The target was an archaeal WGR domain-containing protein, possibly just one domain of it: MKSSRKVGRRDEAMMNKKDEEMKKQVIFMYSTVHLLKKDKIRFYYALKGRDGKTGIVKRYQVEQLGRTVLFVEEKYAKEVHDFLNYWKCKYTTKEVFLKE

The starting binder was a 124-residue nanobody: QVQLVETGGGLVQPGGSLRLSCTASGFNINKYVMNWVRQAPGKGLEWLSLITSKNNKISYADSVKGRFTISRDNAKNTLYLQMNSLQPDDTAVYFCARFNMYDSDDDFDPFDHWGQGTQVTVSS

Modelled complex:
């Protein structure tokens, strides 16, 4: 809910809509400790592809920020949710706001 | 030996400002995604902000965007958090932490190193 501070004549007021241009992102922090080693290999191939060019990180422009940390625009967050749920990973998410 | 040390906490009145510093040793701060996290009394950890190593992207939690600014100085190997418009519910211990970038087979922990934290108290 937007708090107002109305004044100074709002009619010519600067449009403070730059905050609307900050893209929402989602950080995923996940675990693969439940997977057997053979399934961890298949998981990482599905995540990054065998050559790093065909997995979901490329497909949905996911950035890896750490070993088990993914960063993605909100519009693609569902695909990362579906991927992690398919693999039955435990994970947490945090909605964040990208500056610039 | 990797070490992170936070400084700059203290007592401040509502509406005030503080700048926290996190000095790293044993690694180059520009090679890791660095984070600020806080823990209010009796509550869990709350992630606040990060700055990426590769392309200097900066992200904030909704609770602090517009009030807090993360930055780093690579020459001093130091991460900063400028905190403005502080309110009583910003009272917490503030930690810096880095994301783990290396393989581990067995344990999940997205952060491999934390500082000891610095106390920020916002009170009239």
């Amino acid at each position: 809910m937007k708090s107002s501070r109305k004044v100074g004549r709002r009619d010519e007021a600067m449009m403070n809509k730059k905050d609307e241009e900050m893209k929402k992102q989602v950080i995923f922090m996940y675990s693969t400790v439940h997977l057997l080693k053979k399934d961890k290999i298949r998981f990482y191939y599905a995540l990054k592809g065998r050559d790093g060019k065909t997995g979901i990180v490329k497909r949905y422009q996911v950035e890896q920020l750490g070993r088990t940390v993914l960063f993605v625009e909100e519009k693609y967050a569902k695909e990362v949710h579906d991927f992690l749920n398919y693999w039955k990973c435990k994970y947490t998410t945090k909605e964040v706001f990208l500056k610039e | 030996q990797v070490q992170l040390v936070e400084t700059g906490g203290g007592l401040v009145q509502p509406g005030g400002s503080l700048r926290l510093s996190c000095t790293a040793s044993g690694f180059n701060i520009n090679k890791y995604v660095m984070n600020w996290v806080r823990q209010a009394p009796g509550k869990g950890l709350e992630w606040l902000s990060l700055i990426t190593s590769k392309n200097n992207k900066i992200s904030y939690a909704d609770s602090v965007k517009g009030r807090f600014t993360i930055s780093r100085d690579n020459a001093k190997n130091t991460l900063y958090l400028q905190m403005n418009s502080l309110q009583p519910d910003d009272t917490a211990v503030y930690f810096c932490a880095r994301f783990n970038m290396y393989d581990s087979d067995d344990d999940f922990d997205p952060f491999d190193h934390w500082g000891q934290g610095t106390q920020v108290t916002v009170s009239s």

The site centred on the target's strands, where I27, M29, L65, V69 and V96 offered hydrophobic surface next to the more polar loops carrying S31 and R67. The binder's CDR2 and nearby framework lay along target residues 96 to 99, while CDR3 reached across target M29 toward those loops. Numbering is sequential along each chain, not by an antibody scheme. Every structure and outcome here was computed, not measured.

Let's talk about F99L, Y102H and D109N. Together they hurt predicted binding and were dropped. Binder F99 had rested against target M29, L65 and V69; the smaller leucine added G66 but no longer reached M29. Histidine at 102 lost a backbone hydrogen bond to target R67, and position 109 had no stable contact either way. Poorer coverage of the hydrophobic patch was a plausible cause.

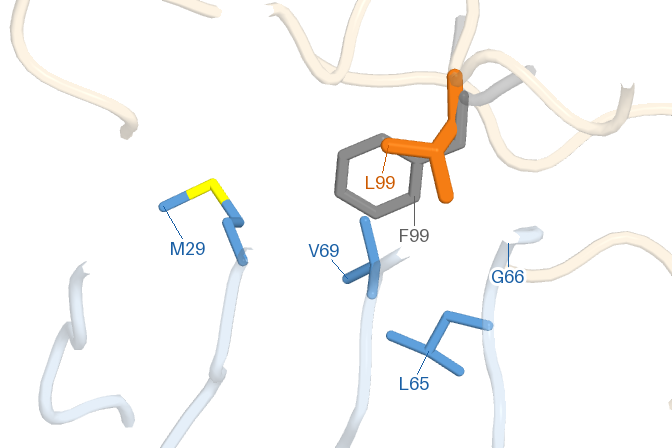
F99L beside target M29, L65, G66 and V69, with the old side chain gray, the new one orange and target residues blue. The close-ups each come from a single predicted structure, whose polar contacts are dashed; the discussion ignores those that don't recur across predictions.

The sequence containing F108I and F111W was predicted to bind about as tightly as the start, which stayed in place. Binder residue 108 traded target M29, Y30 and S31 for target V33, while W111 settled against target M29. Binder D107 gained polar contacts with target T32, Y44 and R67, so gains and losses may have cancelled.

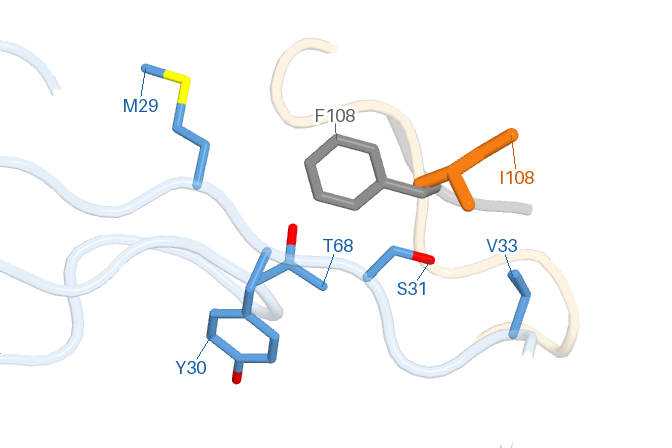
F108I with target M29, Y30, S31 and V33.

N55K and M101N, applied to the starting binder, yielded a far looser predicted binder. The original residues had only brushed target E63 and R67, respectively. The variant could not be placed reliably, and those faint contacts did not explain so large a loss.

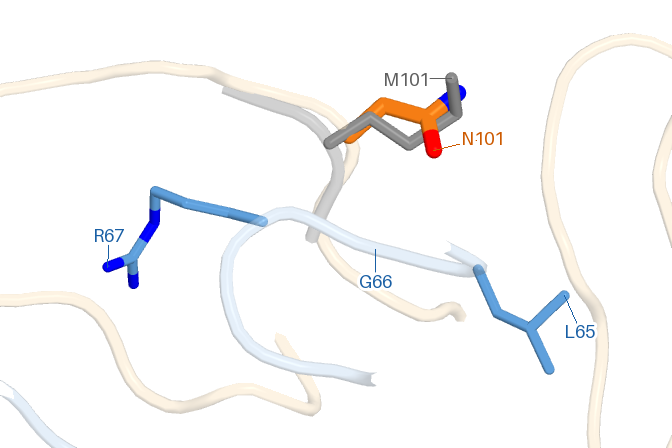
M101N overlaid on the earlier pose, near target L65, G66 and R67.

Swapping in K57Y and S104W left the binder much weaker in the prediction, with no dependable pose. Binder K57 had formed a salt bridge with target E63 and leaned on L98, whereas S104 had only grazed target R67. Tyrosine cannot supply that positive charge, though the bulky tryptophan might also have been responsible.

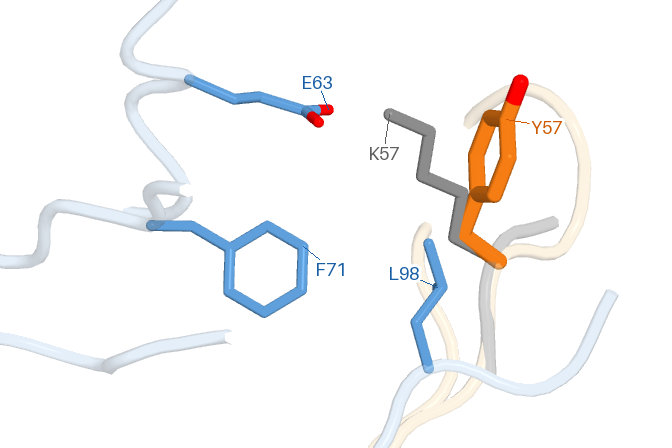
K57Y overlaid on the earlier pose, with target E63, F71 and L98.

Now consider T52S, N55G and I58M. They badly hurt predicted binding and left the binder's placement uncertain. Binder I58 had lain against target K99 and shared a backbone hydrogen bond with it, while T52 and N55 had scarcely met target L65 and E63. The contacts did not reveal which edit mattered.

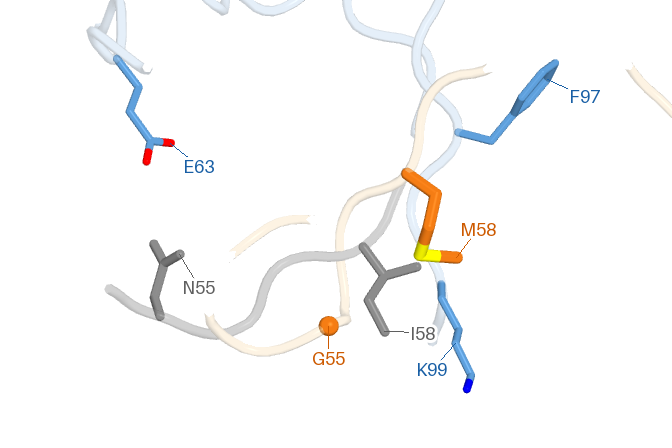
I58M and N55G with target E63, F97 and K99.

The sequence containing V33Q, Y102W and F108Q bound far more loosely in the model, with no trustworthy pose. Binder V33 had covered target L65, F108 had covered target M29, Y30 and S31, and the Y102 backbone had bonded to target R67. Turning two hydrophobic contacts polar at once may have been costly, although the tryptophan could not be ruled out.

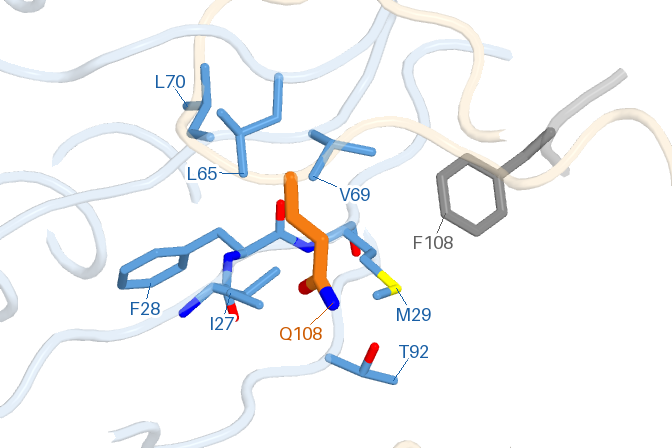
F108Q overlaid on the earlier pose, with target I27, M29, L65 and V69.

K57H and N100W, again applied to the start, gave a far looser predicted binder of uncertain orientation. Histidine is shorter than lysine and mostly neutral, so it probably gave up the salt bridge to target E63. Tryptophan may also have crowded the spot where binder N100 had paired backbones with target R67.

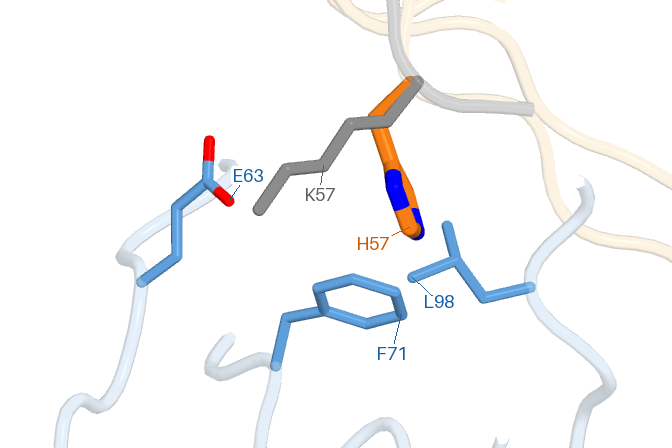
K57H overlaid on the earlier pose, with target E63, F71 and L98.

Swapping in D106N and F108D made a stronger predicted binder, which became the best design so far. Where phenylalanine had simply packed, aspartate formed a salt bridge with target R67 and hydrogen bonds to target S31 and the backbone of T32 and V33. Binder F111 took over contact with target M29. Position 106 merely lost a faint touch on target V33, so the likelier source of the gain was a carboxylate meeting a loop rich in hydrogen bond donors.

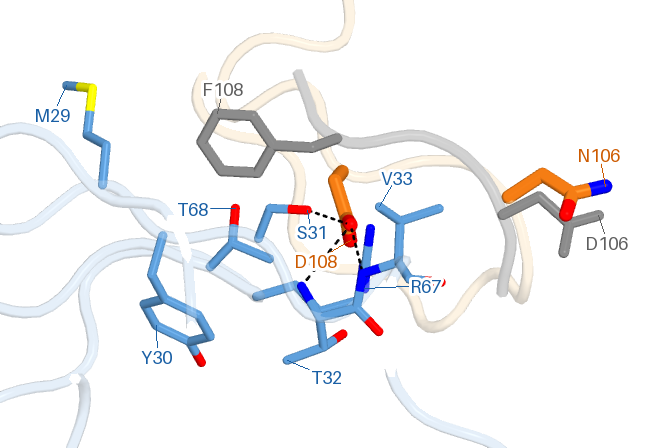
F108D and D106N with target M29, S31, T32, V33 and R67.

Let's turn to I58M and M101S. They helped predicted binding and were carried forward. Binder M58 kept the backbone bond to target K99 but lost the packing there. S101 took over from N100 in pairing with the target R67 backbone, Y102 reached target Q64, and the D107 backbone bonded to target S31 and T32. Binder D105 lost a bond to target K40, and D108 its packing on target S31. The small serine may have let CDR3 settle differently. I58M had also appeared in a much weaker variant, a warning against blaming every member of a losing group.

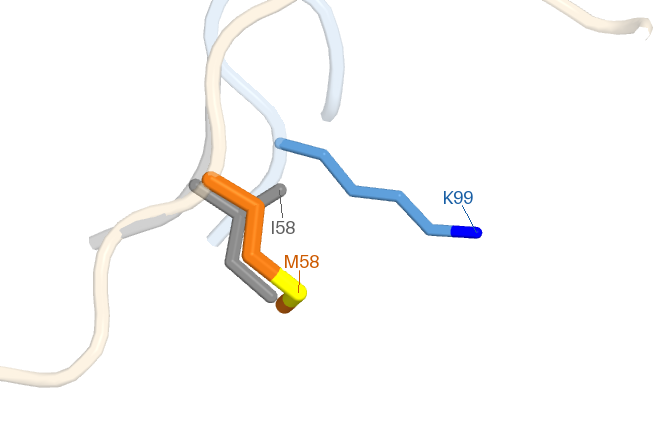
I58M beside target K99.

The sequence containing S104E and P110I was predicted to bind more loosely than the best design so far. Binder S104 had packed against target R67 and bonded to it through the backbone; glutamate hardly engaged it, despite the opposite charge. Isoleucine kept target M29 and added V69, but binder F99 lost M29 and D107 lost its bond to target S31. An added contact may thus have come at its neighbours' expense.

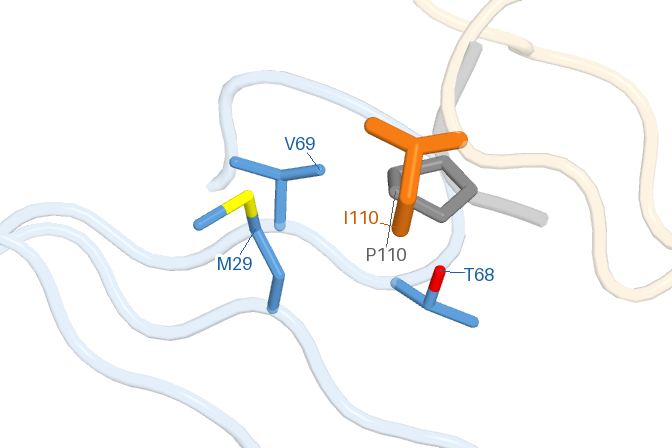
P110I with target M29, T68 and V69.

K57R and Y102I yielded a binder modelled as roughly equivalent to the best design so far, and were not kept. Arginine preserved the salt bridge to target E63 and the contact with L98, suggesting that either long cation suited this spot. Isoleucine retained target Q64 and added G66, without evident benefit.

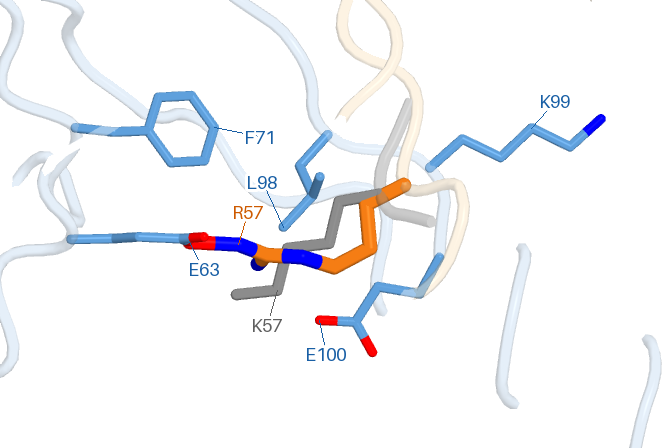
K57R with target E63, F71 and L98.

Swapping in N100A, Y102V and D109N strengthened predicted binding, and all three were kept. Binder A100 reclaimed the backbone pairing with target R67 from S101, which required no polar side chain. V102 lay against target Q64 and G66, N109 stayed at the fringe of target T68, and D107 lost a hydrogen bond to target T32. Isoleucine at 102 had made the same contacts without a gain, so that packing alone did not explain the improvement.

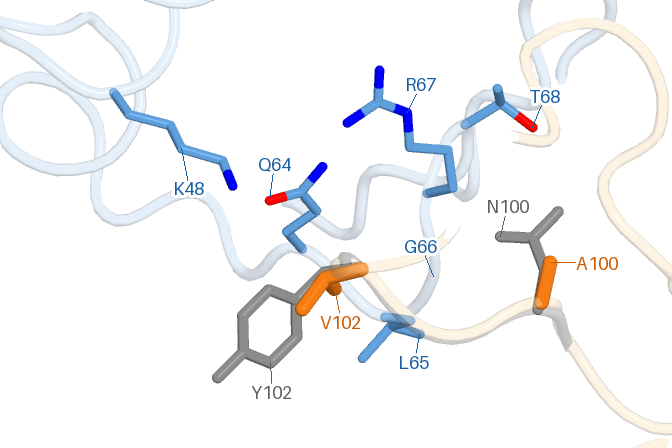
Y102V and N100A with target Q64, G66 and R67.

Let's talk about M58V and S59R. They hurt predicted binding. Arginine kept target F71 and V96 and added L98 and a hydrogen bond to Q25. However, valine lost the backbone bond to target K99, binder K57 lost its salt bridge, and binder L50 and K65 came away from target L65 and M22. The pair seemed to dislodge CDR2 from its seat along the target's strand.

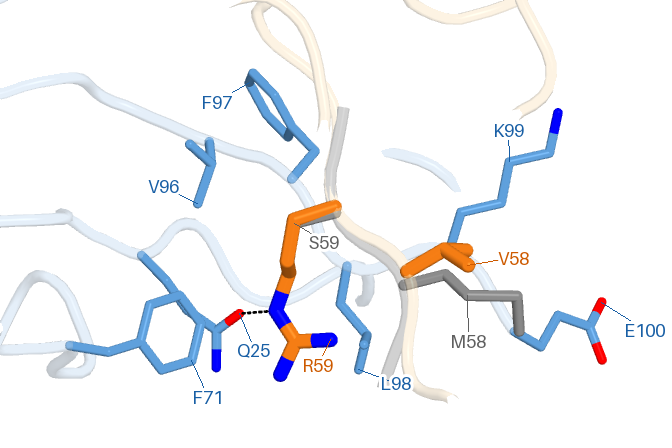
S59R and M58V with target Q25, F71, V96, L98 and K99.

The sequence containing V102H, D107K and F111V bound far more loosely in the prediction. Binder D107 had held target K40 and R67 through salt bridges, and S31 and T32 through its backbone. Lysine made only a backbone bond to R67, and was presumably repelled by these positive neighbours. Histidine also lost target Q64 and G66, and valine lost target M29, so charge reversal could not take sole blame. New contacts from binder D108 did not compensate.

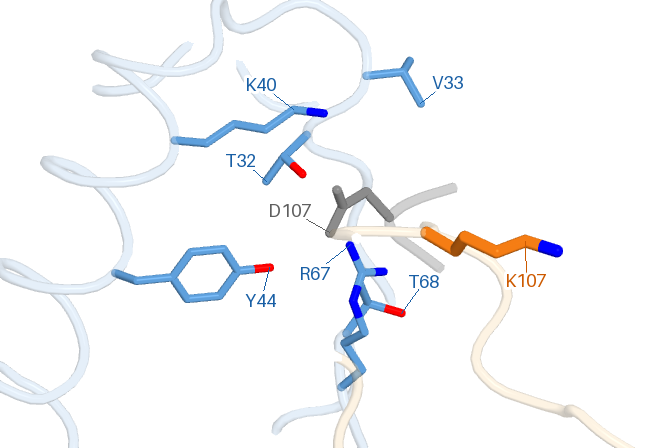
D107K with target T32, K40, Y44 and R67.

K57R, S101G and N109D, applied to the best design so far, yielded about the same predicted binding and were left behind. Arginine again paired with target E63. Binder positions 101 and 109 remained marginal, near target R67 and T68, and binder Y60 lost its packing on target K99 at no apparent net cost.

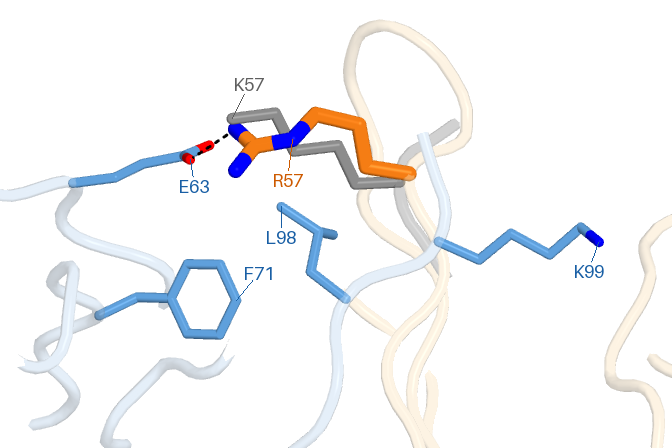
K57R with target E63, F71, L98 and K99.

Swapping in V102I, D105W and N106F left a weaker predicted binder. Isoleucine matched valine's contacts, while both aromatic rings only skimmed target R67, probably leaving greasy surface exposed. Binder D107 gained a hydrogen bond to target T32 but lost its salt bridge with R67 and its packing on K40. Binder Y60 again lost its packing on target K99.

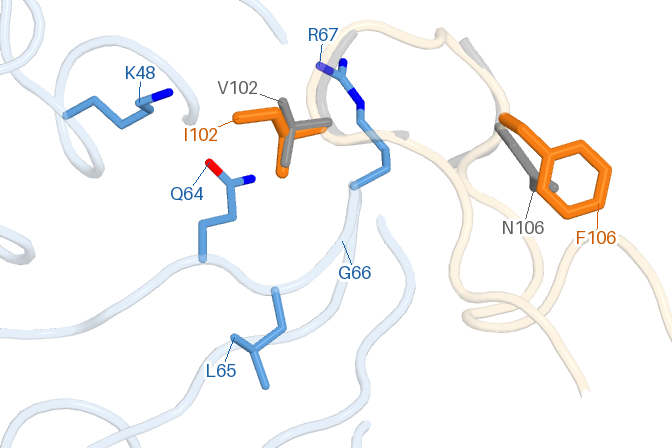
V102I and N106F with target Q64, G66 and R67.

Now consider V33T and D108N. They made little difference to predicted binding and were not adopted. Threonine, close to valine in shape, still sat against target L65. Asparagine kept the hydrogen bond to target S31 and the contact with target V33. By this stage binder D107, rather than D108, held the salt bridge to target R67, which may explain why the charge at 108 seemed dispensable.

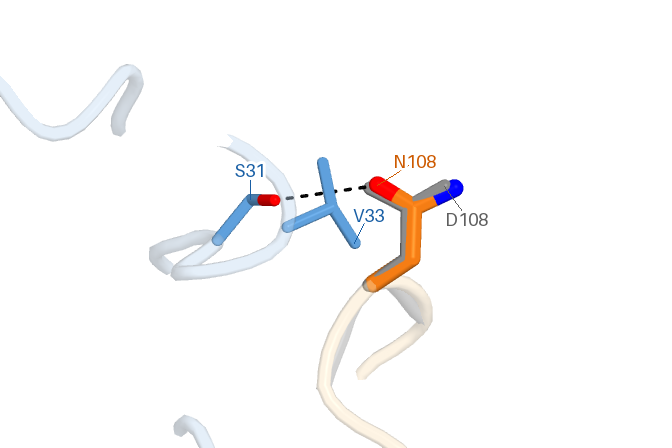
D108N with target S31 and V33.

The best design overall carried I58M, N100A, M101S, Y102V, D106N, F108D and D109N, and was predicted to bind far better than the start, through a confidently modelled interface: QVQLVETGGGLVQPGGSLRLSCTASGFNINKYVMNWVRQAPGKGLEWLSLITSKNNKMSYADSVKGRFTISRDNAKNTLYLQMNSLQPDDTAVYFCARFASVDSDNDDNPFDHWGQGTQVTVSS

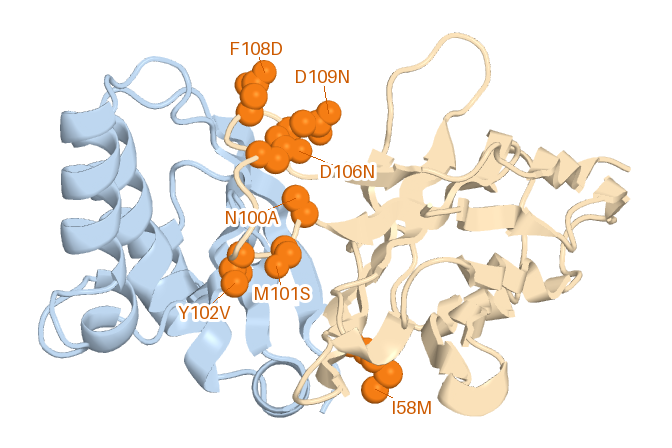
The final complex, with the target pale blue, the binder pale orange and side chains that differ from the start as orange spheres.

For this target, the predictions favored backbone pairing from binder residues 58 and 60 to target K99 and F97, alongside a small residue at 59 and lysine or arginine at 57 facing target E63. They also favored hydrophobic cover for the strands: binder W47 on target I27 and V96, binder V33 and L50 on target L65, and binder F99, P110 and F111 around target M29. Elsewhere in CDR3, they favored small residues at 100 and 101, a compact hydrophobic one at 102, aspartate at 107 facing target K40 and R67, and aspartate or asparagine at 108 bonding to target S31.

Because edits came in groups, the cautions remained inferences. The predictions disfavored variants that removed the positive charge at binder position 57, introduced one at 107, shrank F99 or F111, broke the backbone pairing at 58, or placed bulky aromatics at 100 or 104 to 106.